The starting design was a minibinder of 73 residues, set against a DUF6314 domain-containing protein from Paracoccaceae.

Target sequence: MTPEHIADFAGRWQLSRRIDDAQAGQVLTFDGLCEIAQTKDGGDWLYREEGHMTLPDGGRMAGTRQYLWRQVGQTIAVFFEDGRFFHDFALEPSVSADHWCDPDQYAVSYDFEDWPNWSATWTVKGPRKDYVMATKFAKFLEK

Starting binder sequence: GEEKKTIEITMEAKDEDGGEPFYFTREFIIKLAPEKVEEVKEQMEEAAEAHEKGELTFSELLTAWQEIKEEAQ

Here is the predicted structure of the unmutated complex.
């Protein structure tokens, strides 16, 4: 069972992220909430995450991030908040995409095989970057 | 003697993917002599500014903050 439409992502998701940074020899984690909802004009969908990063020394950083999502045929196109294209992915059980941001190469893999649990794994390589960022999403239970 | 001090830095961190900034507030809990607090805050703010200018990656910023903290303790 896998998602077939952007609306299948609607709602709130528990977000758990681990960043293995080989360049710096450290591990960071981020835990929080993701909400995916169609905007009130019925057009694009807003992806919004918020939570806390835990640093190697135990320090914490509160953080937020947003993207716009749009279904185009059998793909979801992801845009930065300012409207610049980021990447897209097909609604398949397992799918990959690339994003070039000179001088760095970003690659993402999405895994929907255990839907409604899903994950996104970014691999980033460049002259001063070498990290893997794995994010897991689980359906958030309302209270 | 040294006491636990809270130093709070609010910054706009550039997303490593070249896109939307990831907005952070970081609170440092550091054992410092009281007279060193402003110096340490200035050093951490300078590192944050360097990241905002593109002179440091986010990972390099975190390393710089850790080094500032260790040298001050």

The binder laid its second strand along an edge of the target, with backbone hydrogen bonds from its Tyr23 and Thr25 to target Thr64 and Ala62. Beside the strand, binder residues Phe58, Leu62 and Trp65 of the second helix covered a greasy patch containing target Leu28, Met53, Leu55 and Met61. The loop before the strand carried acidic residues, among them Glu16, which paired with target Lys129. At the strand's far end, binder Arg26 faced target Asp57. All the structures and binding effects described here are computed estimates, and only experiments could confirm them.

The first mutant carried F24W, in the middle of the binder's second strand. Phe24 had packed against target Met53, Met61 and Gly63. The mutation was predicted to boost binding, so F24W entered the working design. Trp24 kept those contacts and added target Phe30 and Ala62. The likely reason is size: a larger aromatic ring can cover more of this greasy patch.

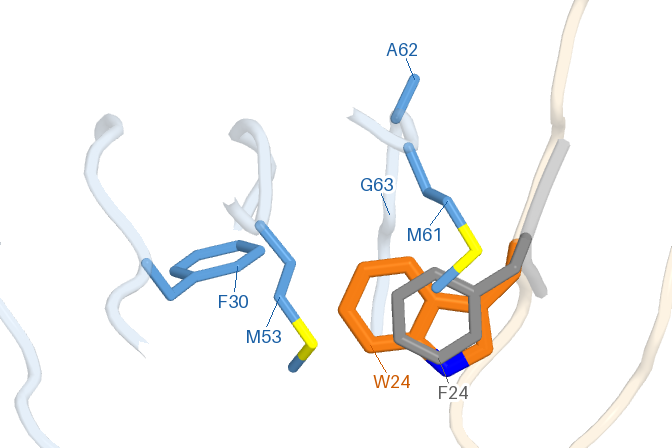
Close-up of F24W, with the old side chain in gray, the new one in orange, and target Phe30, Met53, Met61, Ala62 and Gly63 in blue. Dashes in these pictures mark polar contacts in a single prediction; only those that persist from model to model count as bonds in the text.

The next mutant combined E20R, F22W and Y23W, running from the loop into the second strand. In the working design, Glu20 formed a salt bridge with target Arg65 and a hydrogen bond with target Tyr67. Phe22 packed on target Phe30 and Thr64, among others, while the side chain of Tyr23 reached target Glu81. Together the three mutations were expected to hurt binding, and the working design stayed as it was. Trp22 kept its predecessor's contacts, but Trp23 lost the link to Glu81, and Arg20 now sat near Arg65. Repulsion between those like charges may have contributed, though the mutations were not separated.

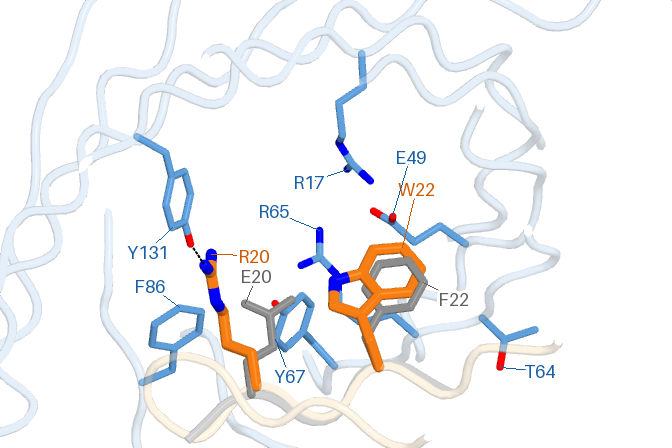
Close-up of E20R and F22W, with target Arg17, Glu49, Thr64, Arg65, Tyr67, Phe86 and Tyr131.

G18P, G19T and F22S were then introduced together. The two loop glycines had offered only backbone hydrogen bonds, Gly18 to target His99 and Tyr106 and Gly19 to target Arg84. Phe22 still packed on target Phe30, Gly63 and their neighbors. This mutant was predicted to stabilize the complex, and all three mutations were carried forward. The binder settled into a shifted position. Pro18 packed on target Tyr106, Trp122 and Met133, Thr19 on target Ile19, Tyr131 and Met133, and Ser22 hydrogen-bonded to the backbone of target Thr64. The new side chains in the loop may have filled space the glycines left empty, but the share owed to each mutation is unknown.

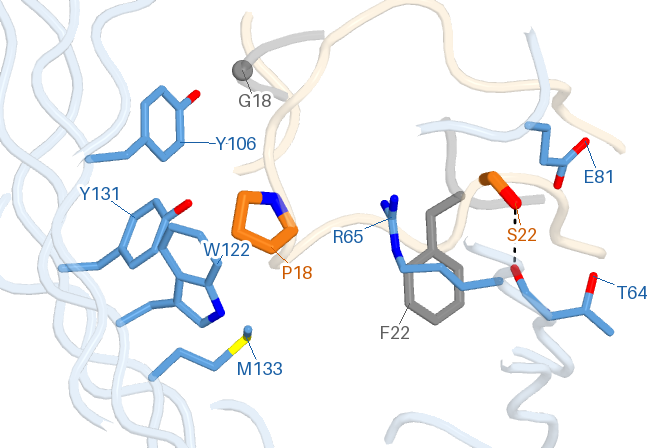
Close-up of F22S and G18P, with target Thr64, Arg65, Glu81, Tyr106, Trp122, Tyr131 and Met133.

E20D shortened an acidic side chain in the loop while keeping its charge. After the shift, Glu20 held target Arg65 only through a backbone hydrogen bond. The mutant was predicted to be harmful, so Glu20 remained. Asp20 kept that backbone bond, and the one listed loss was at neighboring Asp17, which no longer packed on target Tyr131. The contacts explain little here, although the shorter side chain may have unsettled the loop.

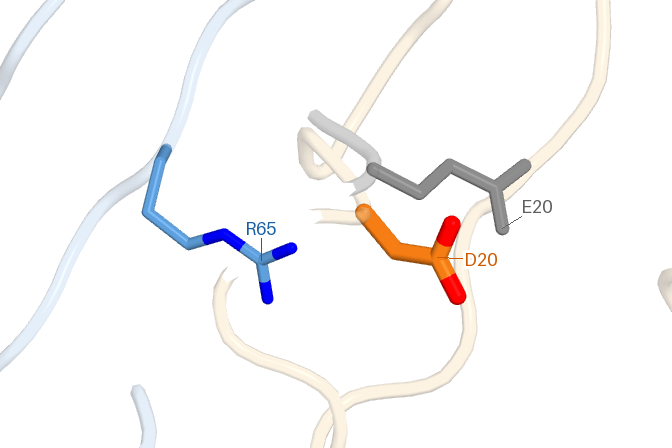
Close-up of E20D, with target Arg65.

E55I lay in the loop leading to the second helix, where the backbone of Glu55 hydrogen-bonded to target Arg128. The mutation was predicted to be harmless, with binding about the same, and the working design kept Glu55. Ile55 made the same backbone bond. Since that bond does not depend on the side chain, the small effect is understandable.

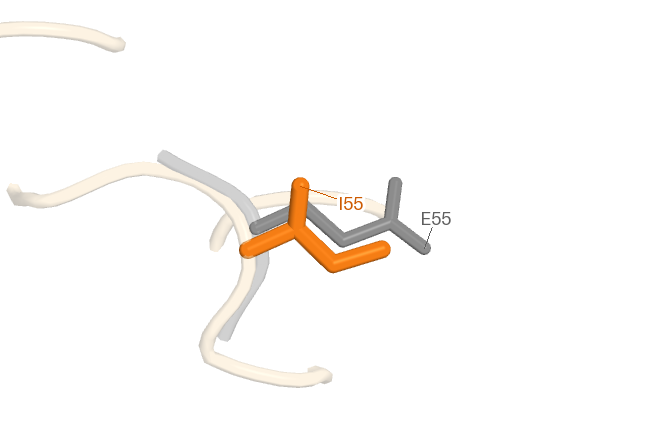
Close-up of E55I, where no target residue lies close enough to be drawn.

With E16W, a bulky aromatic replaced an acid in the loop. Glu16 had formed a salt bridge with target Arg84, hydrogen-bonded to target His99 and packed on target Phe80 and Cys101. The mutant was expected to hurt binding, and Glu16 was retained. Trp16 found no lasting contact with the target, while binder Pro18 lost its packing on Trp122 and Met133. The missing negative charge is a probable cause, since tryptophan cannot pair with Arg84.

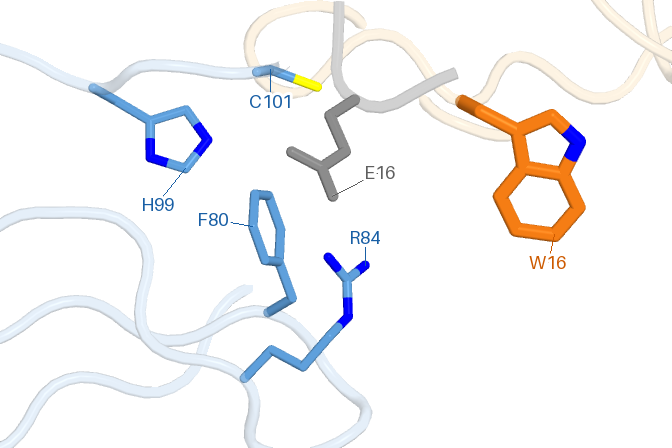
Close-up of E16W, with target Phe80, Arg84, His99 and Cys101.

W24L returned to the middle of the second strand, where Trp24 was packing on target Met61. Exchanging it for leucine was predicted to diminish binding, which left Trp24 in the working design. Leu24 still touched Met61, but binder Glu16 lost its contacts with target Phe80, Arg84 and His99. Leucine is smaller and not aromatic, so it probably covers the patch less well.

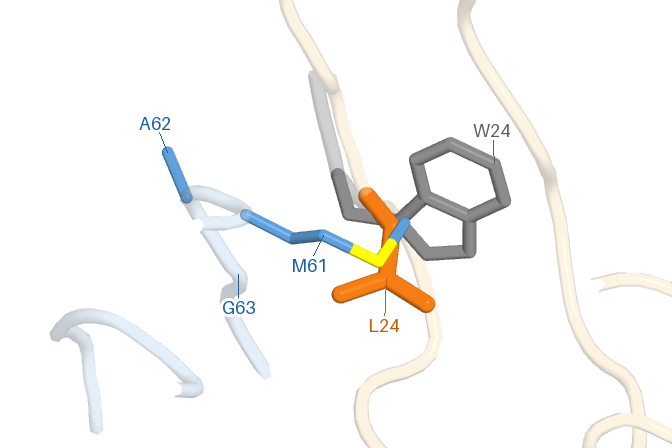
Close-up of W24L, with target Met61, Ala62 and Gly63.

E16M put an uncharged, flexible side chain where Glu16 held target Arg84 and His99. This mutant, too, was predicted to destabilize the complex, and the working design did not change. Met16 made no steady contact, and Pro18 and Thr19 of the binder each lost some packing. As with tryptophan, the loss of the acid's charge is the simplest explanation.

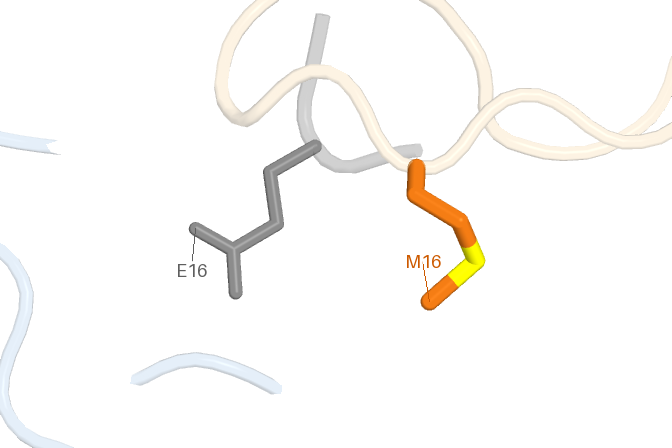
Close-up of E16M, with the old binder laid onto the new pose and no target residue close enough to be drawn.

R26Q removed a positive charge from the second strand. Arg26 had bridged to target Asp57 and packed on target Leu55 and Met61. The predicted harm was large, and Arg26 stayed. Gln26 kept only the contact with Met61, and binder Glu16 again lost its hold on Arg84 and His99. Glutamine is polar but uncharged, so it could not replace the salt bridge, which probably accounts for part of the drop.

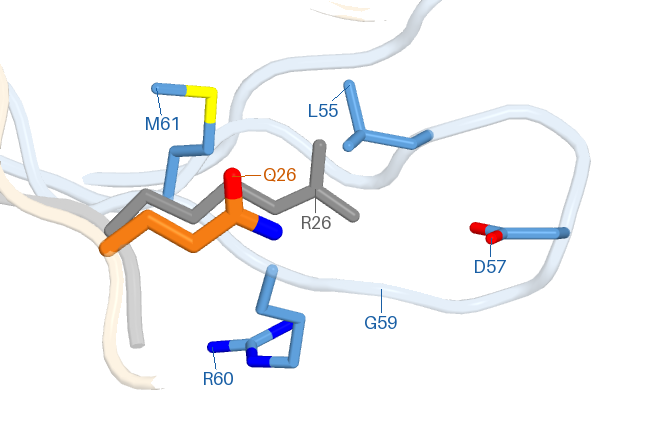
Close-up of R26Q, with target Leu55, Asp57, Gly59, Arg60 and Met61.

The following mutant joined T19D in the loop to T57A and F58R around the start of the second helix. Thr19 had packed on target Ile19, Tyr131 and Met133, Thr57 on target Arg128, and Phe58 on target Met53 and Met61. The combination was expected to hurt, and none of it was kept. Asp19 gained a hydrogen bond to Tyr131 and Arg58 a salt bridge with target Asp21, but Arg58 lost Met61 and Ala57 hardly reached Arg128. Placing a charge in the greasy patch may have been costly, yet the trio cannot be untangled.

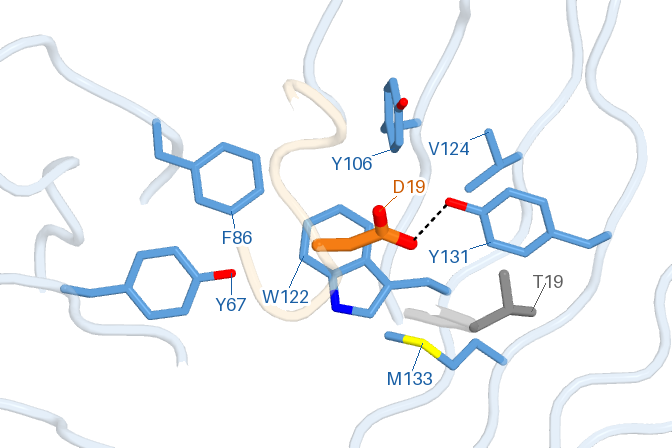
Close-up of T19D, with the old binder laid onto the new pose and target Tyr67, Phe86, Tyr106, Trp122, Val124, Tyr131 and Met133.

M11I fell in the binder's first strand, where Met11 had no steady contact with the target. The mutation was predicted to be helpful, and Ile11 joined the working design. Ile11 did not touch the target either. The differences appeared in the loop: Glu16 gave up target Phe80, Arg84 and His99, while Asp15 formed salt bridges with target Arg65 and Arg84, despite lying close to target Asp82. Any benefit must be indirect, and the contacts do not show how it arose.

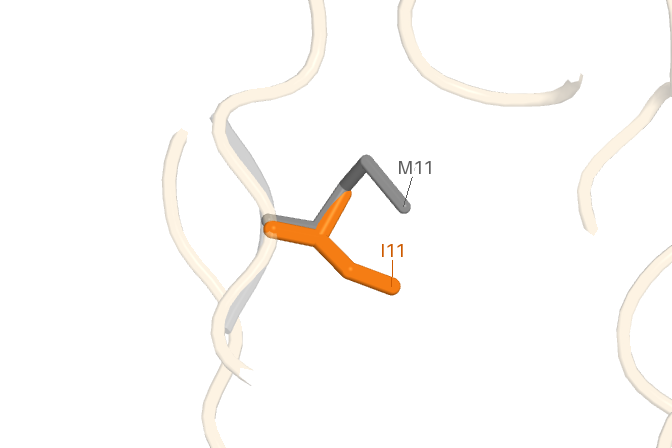
Close-up of M11I, where no target residue lies close enough to be drawn.

A13V, E20S and S59G were tried together. Ala13, in the loop, touched nothing on the target, Glu20 offered its backbone bond to target Arg65, and Ser59 in the second helix hydrogen-bonded to target Asp21. As a set they were predicted to be harmful, and the working design was left alone. Ser20 kept the backbone bond, but Gly59 lost the one to Asp21, and Asp15 lost both salt bridges. Glycine has no side chain to replace serine's hydroxyl, one possible factor among three mutations.

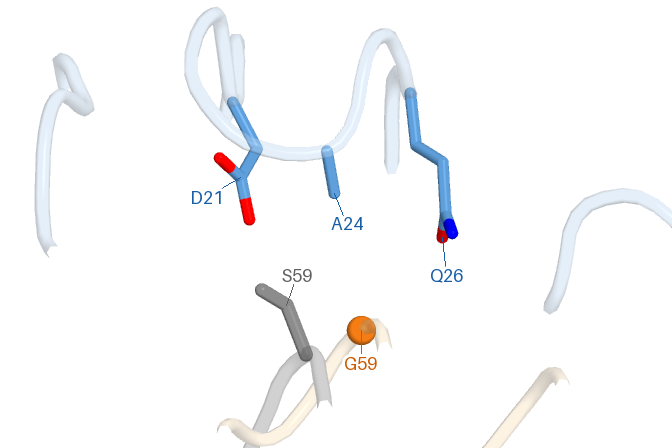
Close-up of S59G, with target Asp21, Ala24 and Gln26.

Another mutant paired A13V and S59G with L32M, in the second strand. Neither Ala13 nor Leu32 met the target, while Ser59 held Asp21. Binding was predicted to diminish greatly, and all three mutations were dropped. Gly59 again lost its hydrogen bond, Asp15 lost its bridge to target Arg84, and Glu16 lost its backbone bond to target Lys129. Fewer polar links may have played a part, but this mutant alone cannot assign the blame.

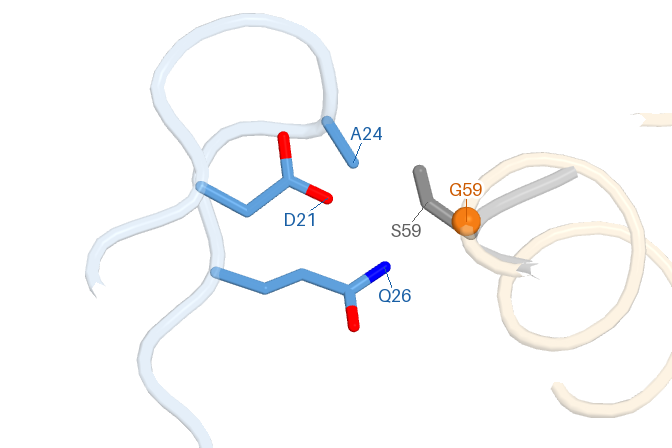
Close-up of S59G in the mutant that also carried A13V and L32M, with target Asp21, Ala24 and Gln26.

A13V was also made by itself, at the same loop position without target contacts. Even alone, it was predicted to destabilize the complex strongly, so Ala13 was kept. Val13 touched nothing, yet Asp15 lost Arg84 and Glu16 lost its backbone bond to Lys129. The bulkier side chain may have disturbed the loop that positions these acids.

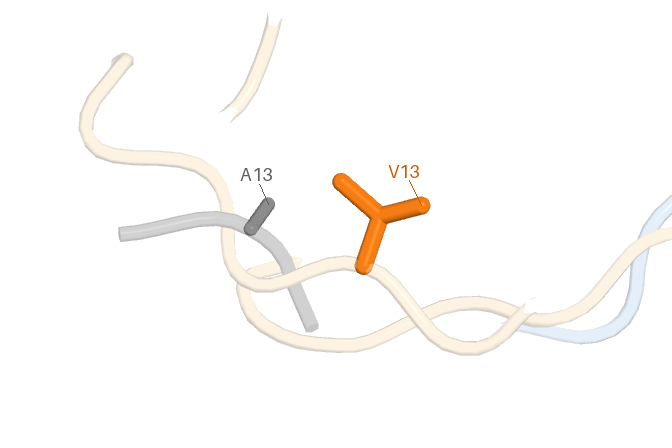
Close-up of A13V, with the old binder laid onto the new pose and no target residue close enough to be drawn.

E55K reversed the charge at the loop position whose backbone bonds to target Arg128. The mutant was expected to hurt binding badly, and Glu55 remained in place. Lys55 preserved the backbone bond, though binder Glu16 lost its own to Lys129. A positive side chain in the neighborhood of Arg128 is probably unfavorable, whereas the uncharged isoleucine had made little difference.

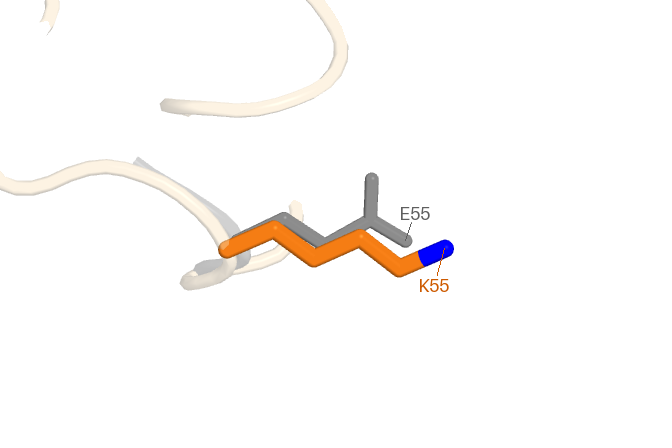
Close-up of E55K, where no target residue lies close enough to be drawn.

E16K reversed another charge. In the working design, Glu16 now held target Lys129 through a salt bridge and a backbone hydrogen bond, although it sat near target Asp104. Lysine here was predicted to be harmful, and Glu16 was kept. Lys16 made only slight contact with Lys129. Two positive charges repel, which fits the loss.

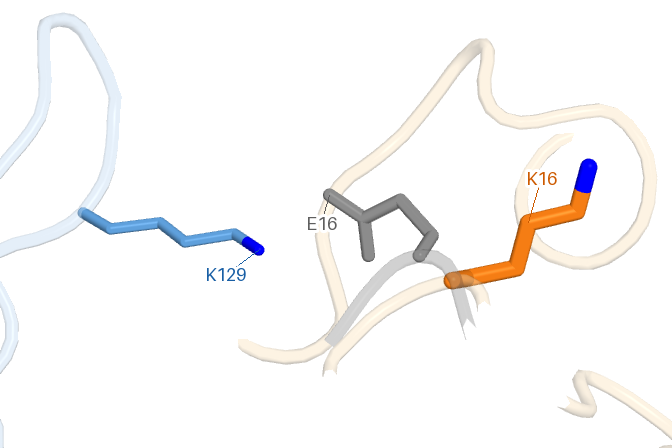
Close-up of E16K, with target Lys129.

E8K changed an acid to a base in the first strand, at a position without steady target contacts. It was predicted to diminish binding, and Glu8 stayed. Lys8 did not reach the target, but Asp15 lost its salt bridges with target Arg65 and Arg84. The reversed charge may have acted at a distance, though the contacts cannot establish that.

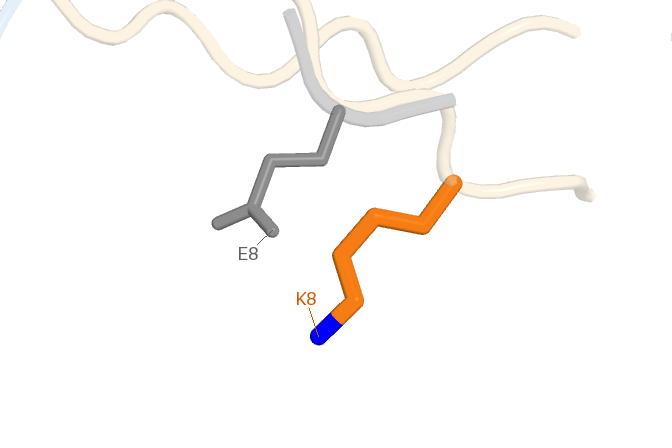
Close-up of E8K, with the old binder laid onto the new pose and no target residue close enough to be drawn.

The best design overall was therefore the one carrying M11I, G18P, G19T, F22S and F24W. It was predicted to bind far better than the starting design.

Final binder sequence: GEEKKTIEITIEAKDEDPTEPSYWTREFIIKLAPEKVEEVKEQMEEAAEAHEKGELTFSELLTAWQEIKEEAQ

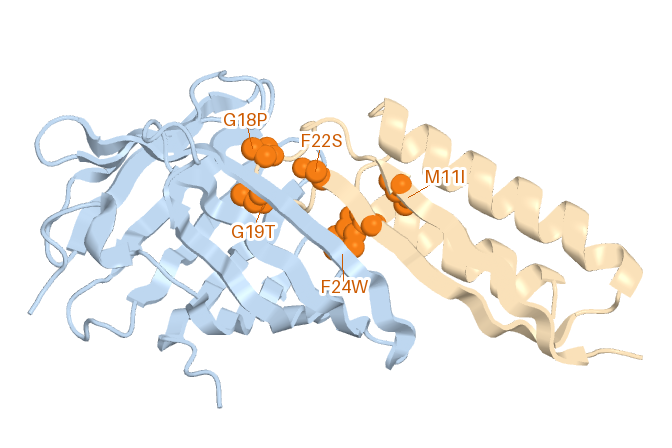
The whole final complex, with the target in pale blue, the binder in pale orange, and the side chains that differ from the start as orange spheres.

For this target, the predictions favor a binder that combines a greasy center with well-placed charges. At position 24, a large aromatic is favored over the patch around target Met53 and Met61: tryptophan did better than phenylalanine or leucine. Position 26 calls for a positive side chain facing target Asp57, and glutamine was a poor substitute. Position 16 needs an acid, since tryptophan, methionine and lysine were all predicted to weaken binding near target Arg84 and Lys129.

Other lessons are less certain. Proline at 18, threonine at 19 and serine at 22 were favorable as a set, so their separate values are unknown. Glutamate at 20 is the safer choice: aspartate alone was unfavorable, while arginine and serine were tested only in company. Phe58 and Ser59 make sensible contacts with the greasy patch and target Asp21, but their replacements were never tested alone. Position 55 appears to tolerate an uncharged side chain, but not a positive one.

Residues away from the interface matter too. The predictions favored isoleucine at 11 and disfavored valine at 13 and lysine at 8, although none of these touched the target. The main things to avoid are losing the acid at 16 or the positive charge at 26, adding positive charge at 55, and adding bulk at 13.